Student: The target is a peroxidase: MASETHHTAPTQFAEVDGVRYAYRRLGPEGGVPLVMLQHFTGNLDNWDPALVDALAAEREVVLVDYPGVASSSGTPADTVAQMAQQMISFTVALGLEQIDLLGFSIGGFVAQDMALVRPRLIRRLILVGTGPKGGPGMHGWRNDIETHARAAVPTGEDLLYIFFAHTETSQAKGVEFLGRFLARTEDRDVPSSLASRDAQYDAVLEWGIPDHGALQRLTGIQCPTLILQGDNDLMIPTRGSYLMAGLIPDAQIRIYPDAAHASLFQYPTEAAKDVNEFLG

The starting minibinder is: MYSISGNAKDIKLPRRLTMELVKKLEAYDAGDDLDDDDLKEFLREFVKALGYELTDEDVESSFETIFKQ

Predicted structure:
Amino acid sequence: MASETHHTAPTQFAEVDGVRYAYRRLGPEGGVPLVMLQHFTGNLDNWDPALVDALAAEREVVLVDYPGVASSSGTPADTVAQMAQQMISFTVALGLEQIDLLGFSIGGFVAQDMALVRPRLIRRLILVGTGPKGGPGMHGWRNDIETHARAAVPTGEDLLYIFFAHTETSQAKGVEFLGRFLARTEDRDVPSSLASRDAQYDAVLEWGIPDHGALQRLTGIQCPTLILQGDNDLMIPTRGSYLMAGLIPDAQIRIYPDAAHASLFQYPTEAAKDVNEFLG
Amino acid sequence: MYSISGNAKDIKLPRRLTMELVKKLEAYDAGDDLDDDDLKEFLREFVKALGYELTDEDVESSFETIFKQ
């Protein structure tokens, strides 16, 4: 039902190219739908319901699990390029001729590639907590971040460590976020596997191989683009968002204070407002 | 919270300054003896090319964000 919330929208499935994609769809129909691409090891449930509900109040929102991740079938991709092709195929399976696209973290890597491969598919692009292929600081994570991000049995403390700034205020906001996304009780998604985690980190590493020449790819992103980032992202350095803002021809950038990788989950009301205003 | 917002009308200048920023980041990360005041003046020019003008306080915080990581 298009009037559902993040907590109540049913998990649906679409098949294309031998992959059964798990997705959720909510918000008013008739406009350009917003497809949201998830972070490393994240699934349908791991989006902030405060953020999603605020976006879905204004437009149709589509959440999807990548192939081989959580409730989607198939084998997890180990390159961003393959993930981008798969997400393009997913949009075709849903009959979507044009979308707005939000990519968070690795989803932002995927969204950049989609915008380059299928520029006419994407009306407006939103890049959150992400960074440019081959740019400085993109080649993997520092050891403490990697240890928490790749924990064999991830905990809320691992998420607090990697997603929020190491200040009392940011950590308290992170605890509030954890309370919100744990609230769904029925039709819950499946946790990501270690195999999908490892494949996604291979993709992160490949995207981040030092190659400053690859920065020029950003000049090919022709659609209006909004860049959202915390001022102290511990996973994907904030400086990369300034590089994207300088190279993408039609870009805007918002830097959230005392925030790290998950600034959109620390400031869900503000992020939703910024996105809704940008998308119109 | 602060934001930098604007439309790049001259895509050549932002592109040039971004390439200079990459070079400055590499030098700074390598421990080269770069003058912080020169870097802050560069950031003021860079952000202005993106269509926004920073206060002195915002230049200071942007310097820490971009170069300090």
């Amino acid at each position: 039902m298009a009037s559902e919330t993040h907590h109540t929208a049913p998990t649906q499935f679409a098949e294309v190219d031998g992959v059964r994609y798990a997705y959720r769809r909510l918000g008013p129909e008739g406009g350009v739908p917003l497809v949201m691409l998830q972070h490393f090891t994240g699934n349908l449930d791991n989006w902030d319901p405060a953020l999603v509900d605020a976006l879905a109040a204004e437009r149709e929102v589509v959440l999807v699990d990548y192939p081989g991740v959580a409730s989607s079938s198939g084998t997890p991709a180990d390159t961003v390029a393959q993930m981008a092709q798969q997400m393009i195929s997913f949009t075709v399976a849903l009959g979507l001729e044009q979308i707005d696209l939000l990519g968070f973290s690795i989803g932002g890597f995927v969204a950049q590639d989609m915008a380059l491969v299928r520029p006419r598919l994407i009306r407006r692009l939103i890049l959150v907590g992400t960074g440019p292929k081959g740019g400085p600081g993109m080649h993997g994570w520092r050891n403490d971040i990697e240890t928490h991000a790749r924990a064999a049995v991830p905990t809320g403390e691992d998420l607090l460590y990697i997603f929020f700034a190491h200040t009392e205020t940011s950590q308290a906001k992170g605890v509030e976020f954890l309370g919100r996304f744990l609230a769904r009780t029925e039709d819950r998604d499946v946790p990501s596997s270690l195999a999908s985690r490892d494949a996604q980190y291979d993709a992160v590493l490949e995207w981040g191989i030092p190659d400053h020449g690859a920065l020029q790819r950003l000049t090919g992103i022709q659609c209006p683009t909004l860049i959202l980032q915390g001022d102290n992202d511990l996973m994907i350095p904030t400086r990369g968002s300034y590089l994207m803002a300088g190279l993408i021809p039609d870009a805007q950038i918002r830097i959230y204070p005392d925030a790290a990788h998950a600034s959109l989950f620390q400031y869900p009301t503000e992020a939703a407002k910024d996105v809704n205003e940008f998308l119109g | 919270m602060y934001s930098i917002s604007g439309n790049a009308k001259d895509i050549k200048l932002p592109r040039r300054l971004t390439m200079e920023l990459v070079k400055k980041l590499e030098a700074y990360d390598a421990g080269d003896d770069l003058d912080d005041d020169d870097l802050k003046e560069f950031l003021r020019e860079f952000v202005k090319a993106l269509g926004y003008e920073l206060t002195d306080e915002d230049v200071e915080s942007s310097f820490e964000t971009i170069f300090k990581q």

Tutor: All structures and binding effects discussed here are computed, not measured.

Student: The first step is Ile66Leu, in the binder's third helix. Ile66 rests against target Tyr242, and its backbone hydrogen-bonds to target Arg239. What happens?

Tutor: The modelled interface deteriorates sharply, so the starting design remains our reference, the best so far. Leucine keeps those contacts and also packs against Arg239. Elsewhere, new hydrogen bonds appear, but binder Ile11 leaves target Pro249 and binder Phe67 loses its backbone bond to Arg239. Isoleucine's branching may seat the helix better, though the contacts don't explain so large a drop.

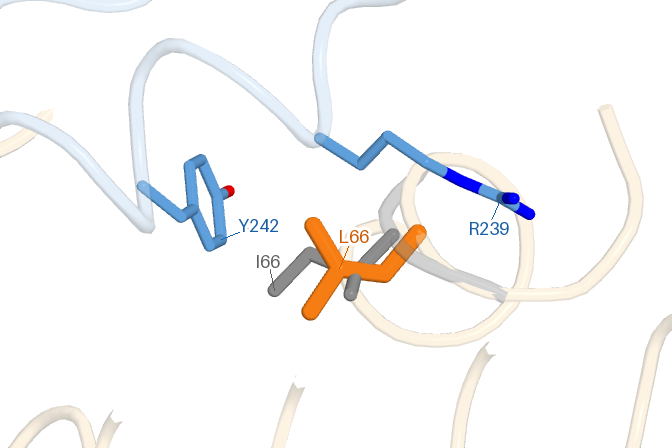
Ile66Leu beside target Arg239 and Tyr242, with the old side chain gray, the new one orange and target residues blue. Each close-up shows one of several predicted models, with close polar atoms joined by dashes; only those that persist from model to model count as bonds in the text.

Student: What about Ser5Thr? This binder loop serine hydrogen-bonds to target Arg254.

Tutor: It is predicted to be neutral, and the reference stays. Threonine packs against target Gln252 instead, while binder Gln69 meets target Asn232. The serine's hydrogen bond seems dispensable, or the new packing offsets its loss.

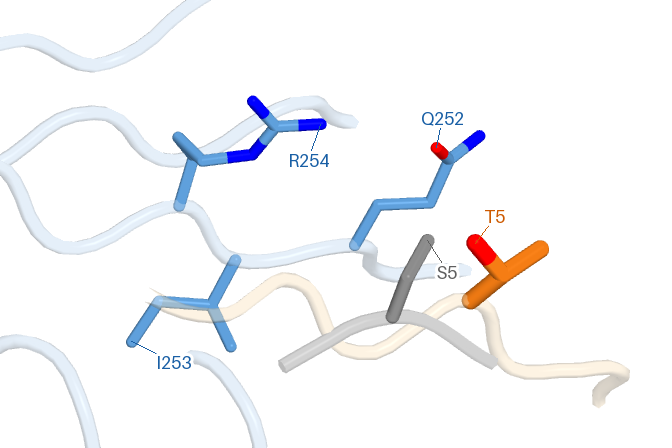
Ser5Thr with target Gln252, Ile253 and Arg254.

Student: In the binder's second helix, Leu50 touches target Ala245. How does Leu50Tyr fare?

Tutor: It underperforms badly in silico and is dropped. Yet tyrosine packs against target Ala245 and Gly246 and hydrogen-bonds to their backbones. Fitting a larger ring here may cost more than those contacts return.

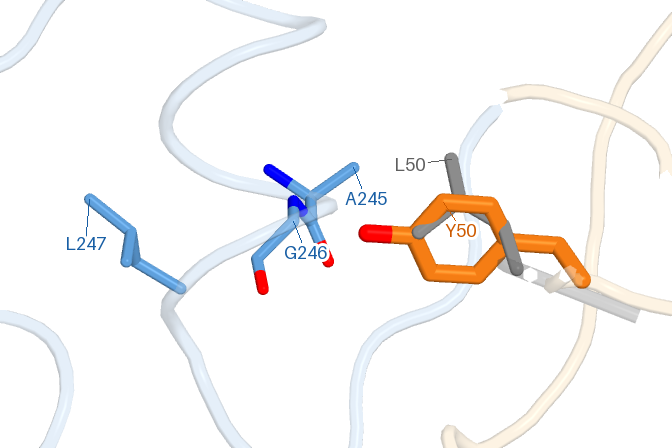
Leu50Tyr with target Ala245, Gly246 and Leu247.

Student: Thr65, in the binder's third helix, lies against target Asp231 and Thr238. What does Thr65Tyr do?

Tutor: It is predicted to be very harmful, so threonine stays. The binder can no longer be placed reliably, leaving no new contacts to interpret. A bulky, rigid ring may not fit this spot.

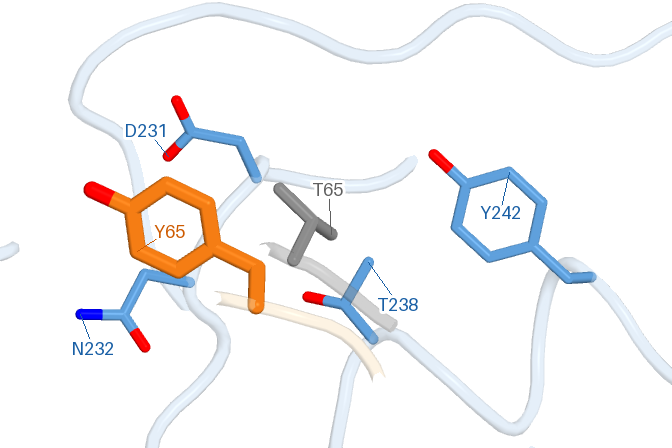
Thr65Tyr with target Asp231, Asn232, Thr238 and Tyr242.

Student: And Phe67Asn, in the same helix? Phe67 contacts target Arg239 through a backbone hydrogen bond.

Tutor: The prediction is strongly deleterious, with no dependable bound arrangement, and the reference holds. Asparagine has the same backbone atoms, so the ring presumably has another job, perhaps stabilizing the binder's own fold.

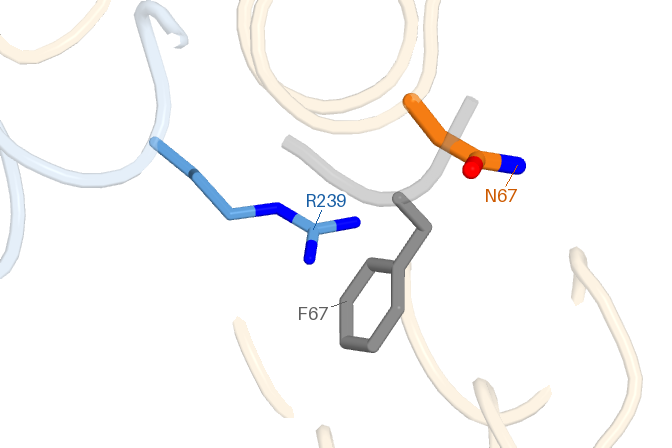
Phe67Asn, overlaid on the reference pose, with target Arg239.

Student: In the binder's first helix, Arg15 packs against target Thr219 and Leu247. What comes of Arg15Gln?

Tutor: The modelled interface improves, and this variant becomes the reference. Glutamine keeps that packing and hydrogen-bonds to the backbone of target Leu247, while its own backbone bonds to that of target Gly246. Helix ends often leave backbone groups without partners, and a compact, neutral amide probably suits the end of this target helix better than a long, charged arginine.

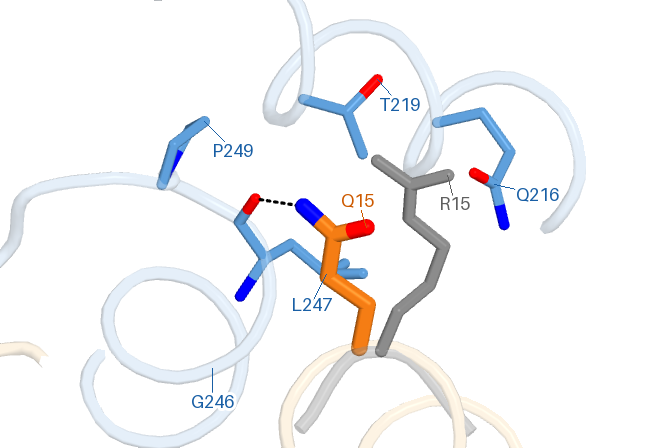
Arg15Gln with target Gln216, Thr219, Gly246, Leu247 and Pro249.

Student: One helical turn along, binder Met19 also leans on target Leu247. How about Met19Asn?

Tutor: It underperforms the new reference by a wide margin in silico, so methionine is kept. Asparagine only grazes target Gln216. Some packing appears elsewhere, but binder Gln15 loses its bond to Leu247, and binder Met1 and Ile11 lose contacts too. A short, polar side chain likely cannot cover the hydrophobic leucine, letting the binder shift.

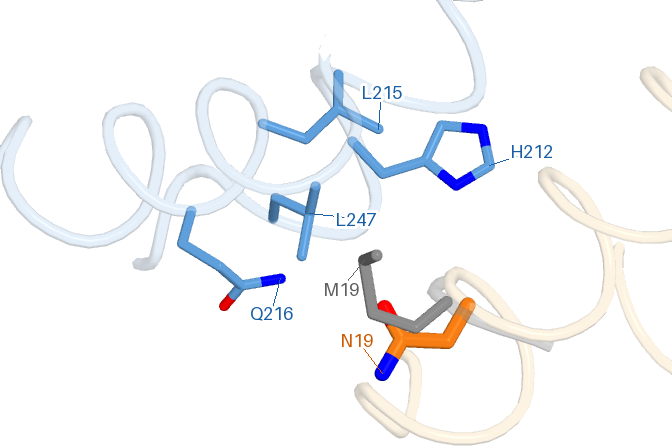
Met19Asn with target His212, Leu215, Gln216 and Leu247.

Student: Consider Gln15Asn+Leu21Glu, both in the first helix. Binder Gln15 engages target Thr219, Gly246 and Leu247, and binder Leu21 sits on target Leu243.

Tutor: The pair is predicted to be highly deleterious and is set aside. The binding geometry becomes uncertain. Asparagine may be too short to reach the target backbone, and glutamate brings charge to a hydrophobic contact, but neither effect is isolated.

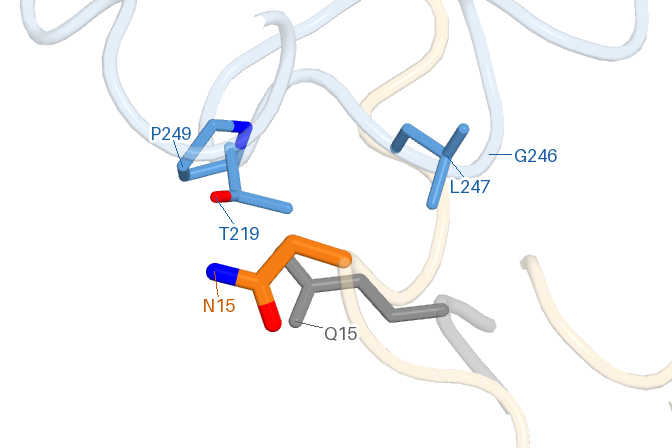
Gln15Asn, overlaid on the reference pose, with target Thr219, Gly246, Leu247 and Pro249.

Student: What of Thr18Val+Asp29Glu, along that same helix? Binder Thr18 touches target Leu243, Gly246 and Leu247, while binder Asp29 forms a salt bridge with target Arg239.

Tutor: The modelled interface deteriorates severely, with no trustworthy placement, and the reference is unchanged. Both changes look conservative, but valine removes a hydroxyl and glutamate moves the charge farther out. Either could upset a close fit.

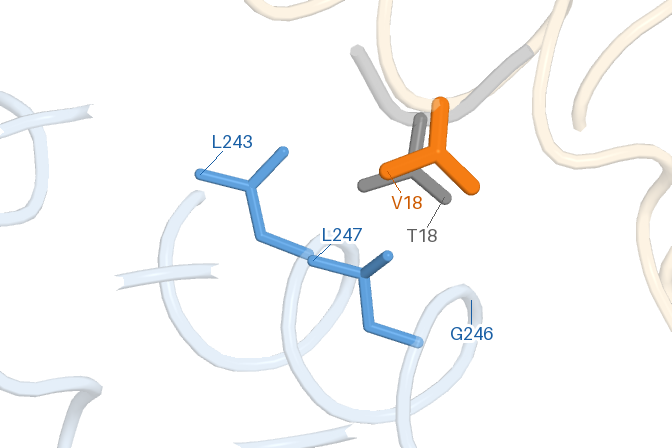
Thr18Val with target Leu243, Gly246 and Leu247.

Student: Back at binder Thr65, against target Asp231 and Thr238, how does Thr65Arg compare?

Tutor: It is predicted to be harmless, without an advantage, so it isn't carried forward. Arginine makes a salt bridge with Asp231 but gives up the Thr238 packing. Binder Gln69 gains a hydrogen bond to Thr238, while binder Phe67 loses its bond to target Arg239. Gains and losses may cancel, and a flexible chain apparently fits where tyrosine does not.

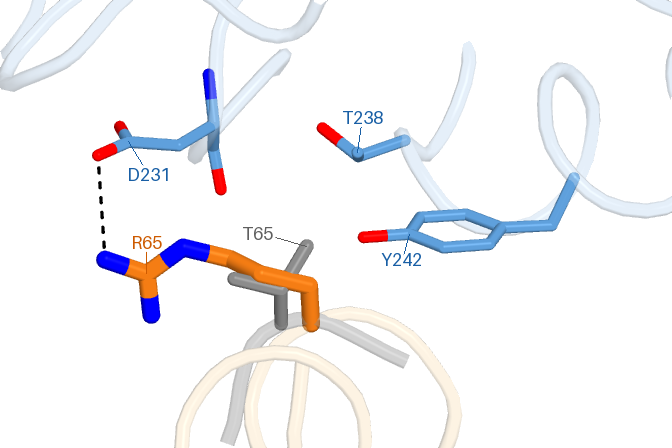
Thr65Arg with target Asp231, Thr238 and Tyr242.

Student: Thr65His+Phe67Gln replaces that same threonine and the binder phenylalanine whose backbone bonds to target Arg239. What is the result?

Tutor: In silico it greatly underperforms the reference, which stands. No clear docking emerges. A ring at position 65 and a polar residue at 67 each echo an earlier unfavorable change, so either or both could be responsible.

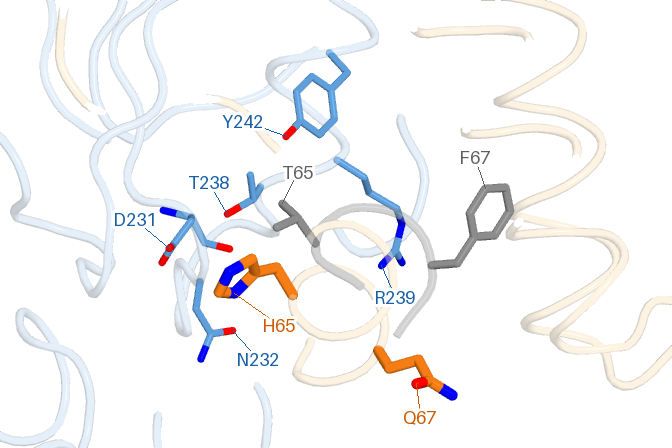
Thr65His+Phe67Gln with target Asp231, Asn232, Thr238, Arg239 and Tyr242.

Student: And Leu25Trp+Gln69Tyr? Leu25, in the binder's first helix, packs against target Arg239, and Gln69, at the binder's tail, hydrogen-bonds to the backbone of target Asp231.

Tutor: Together they are predicted to be very harmful, and neither is kept. The complex is too uncertain for reading contacts. Tryptophan might crowd Arg239, or tyrosine might forfeit the amide's hydrogen bond, but this step cannot distinguish them.

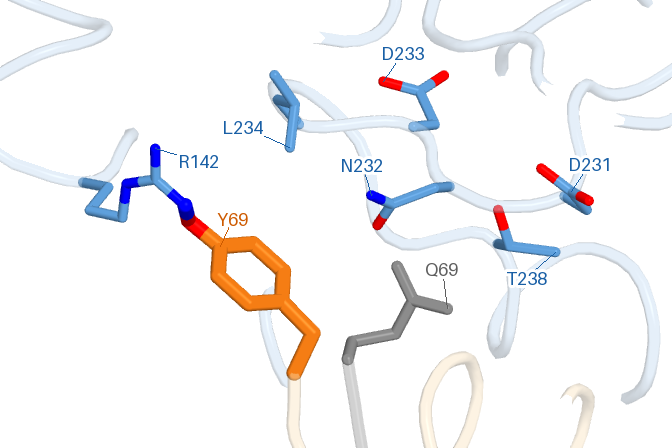
Gln69Tyr with target Arg142, Asp231, Asn232, Asp233, Leu234 and Thr238.

Student: What happens with Gly6Trp+Thr18Ser? Gly6, in a binder loop, just brushes target Ala251 and Gln252, and binder Thr18 lies over target Leu243, Gly246 and Leu247.

Tutor: The modelled interface deteriorates greatly, leaving the binder's position unresolved, so we keep the reference. The loop may need glycine's small size and flexibility, or serine may miss the packing of threonine's methyl group. Thr18 changes only alongside other residues, so its own importance is uncertain.

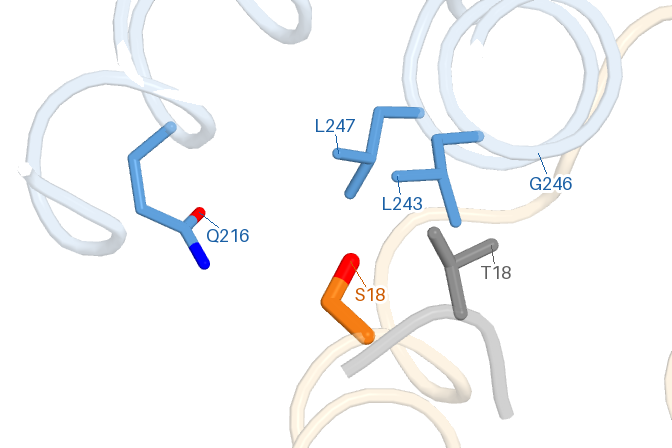
Thr18Ser, overlaid on the reference pose, with target Gln216, Leu243, Gly246 and Leu247.

Student: How about Ser5Pro+Pro14Lys? In the reference, binder Ser5 lightly touches target Ala251 and Gln252, and Pro14, in the binder's first helix, skims target Gly246.

Tutor: This pair outperforms the reference in silico and replaces it. Pro5 makes no consistent target contact. Lys14 packs against target Gly246 and Pro249 and hydrogen-bonds to the backbones of target Ala245, Ile248 and Pro249. Binder Met19 adds packing with target His212 and Gln216, and binder Val22 with target Pro136, although binder Ile66 and Phe67 lose their backbone bonds to target Arg239.

Lysine's positive amino group plausibly caps the exposed carbonyls where the target helix ends, and removing proline may relax the binder's helix. Still, the changes arrive together, and Pro5 could contribute by stiffening its loop.

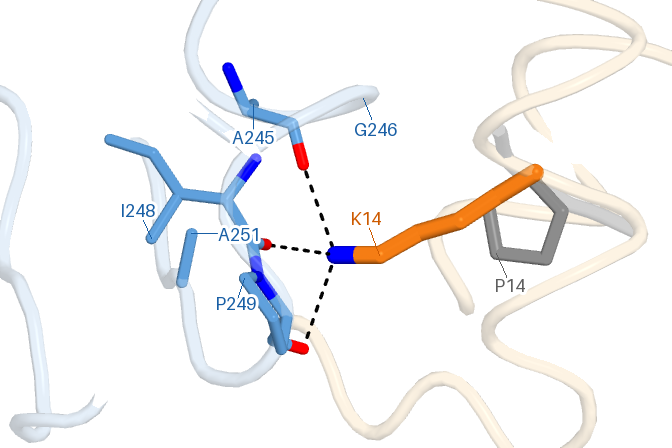
Pro14Lys with target Ala245, Gly246, Ile248, Pro249 and Ala251.

Student: Which design ranks highest overall?

Tutor: The one carrying Ser5Pro+Pro14Lys+Arg15Gln, which far outperforms the start in silico and has a confidently predicted interface. Its sequence is: MYSIPGNAKDIKLKQRLTMELVKKLEAYDAGDDLDDDDLKEFLREFVKALGYELTDEDVESSFETIFKQ

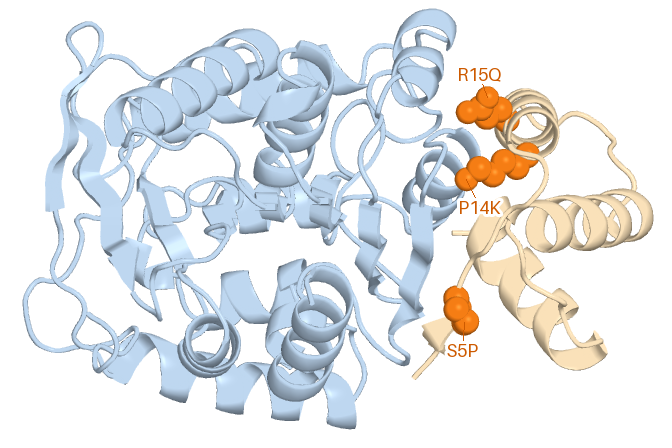
The final complex, with the target pale blue, the binder pale orange and the side chains from Ser5Pro+Pro14Lys+Arg15Gln as orange spheres.

Student: So what does this target want from a binder?

Tutor: The predictions favor a helix laid across target Leu215, Leu243 and Leu247, covering them with binder Thr18 and the hydrophobic Met19, Leu21 and Val22. At one end, they favor hydrogen-bond donors long enough to reach the target backbone from Ala245 to Pro249, as binder Lys14 and Gln15 do. At the other, acidic side chains meet polar partners: binder Glu26 bonds to target His212, and binder Asp29 pairs with target Arg239, which binder Leu25 flanks.

Around that helix, binder Phe46 and Ile66 supply hydrophobic packing against target Tyr242, binder Leu50 meets target Ala245, and the amide of binder Gln69 bonds to target Asp231 and Thr238. Single changes give the clearest support for keeping binder Gln15, Met19, Leu50, Ile66 and Phe67, while the other roles rest on modelled contacts or paired changes. Binder position 5 appears tolerant, and 65 accepts threonine or arginine.

The predictions disfavor tyrosine at binder positions 50 and 65, a short polar side chain at 19 or 67, and even leucine at 66. They favor preserving the shape of the hydrophobic contacts and adding hydrogen bonds at their edge, where the side chain has room.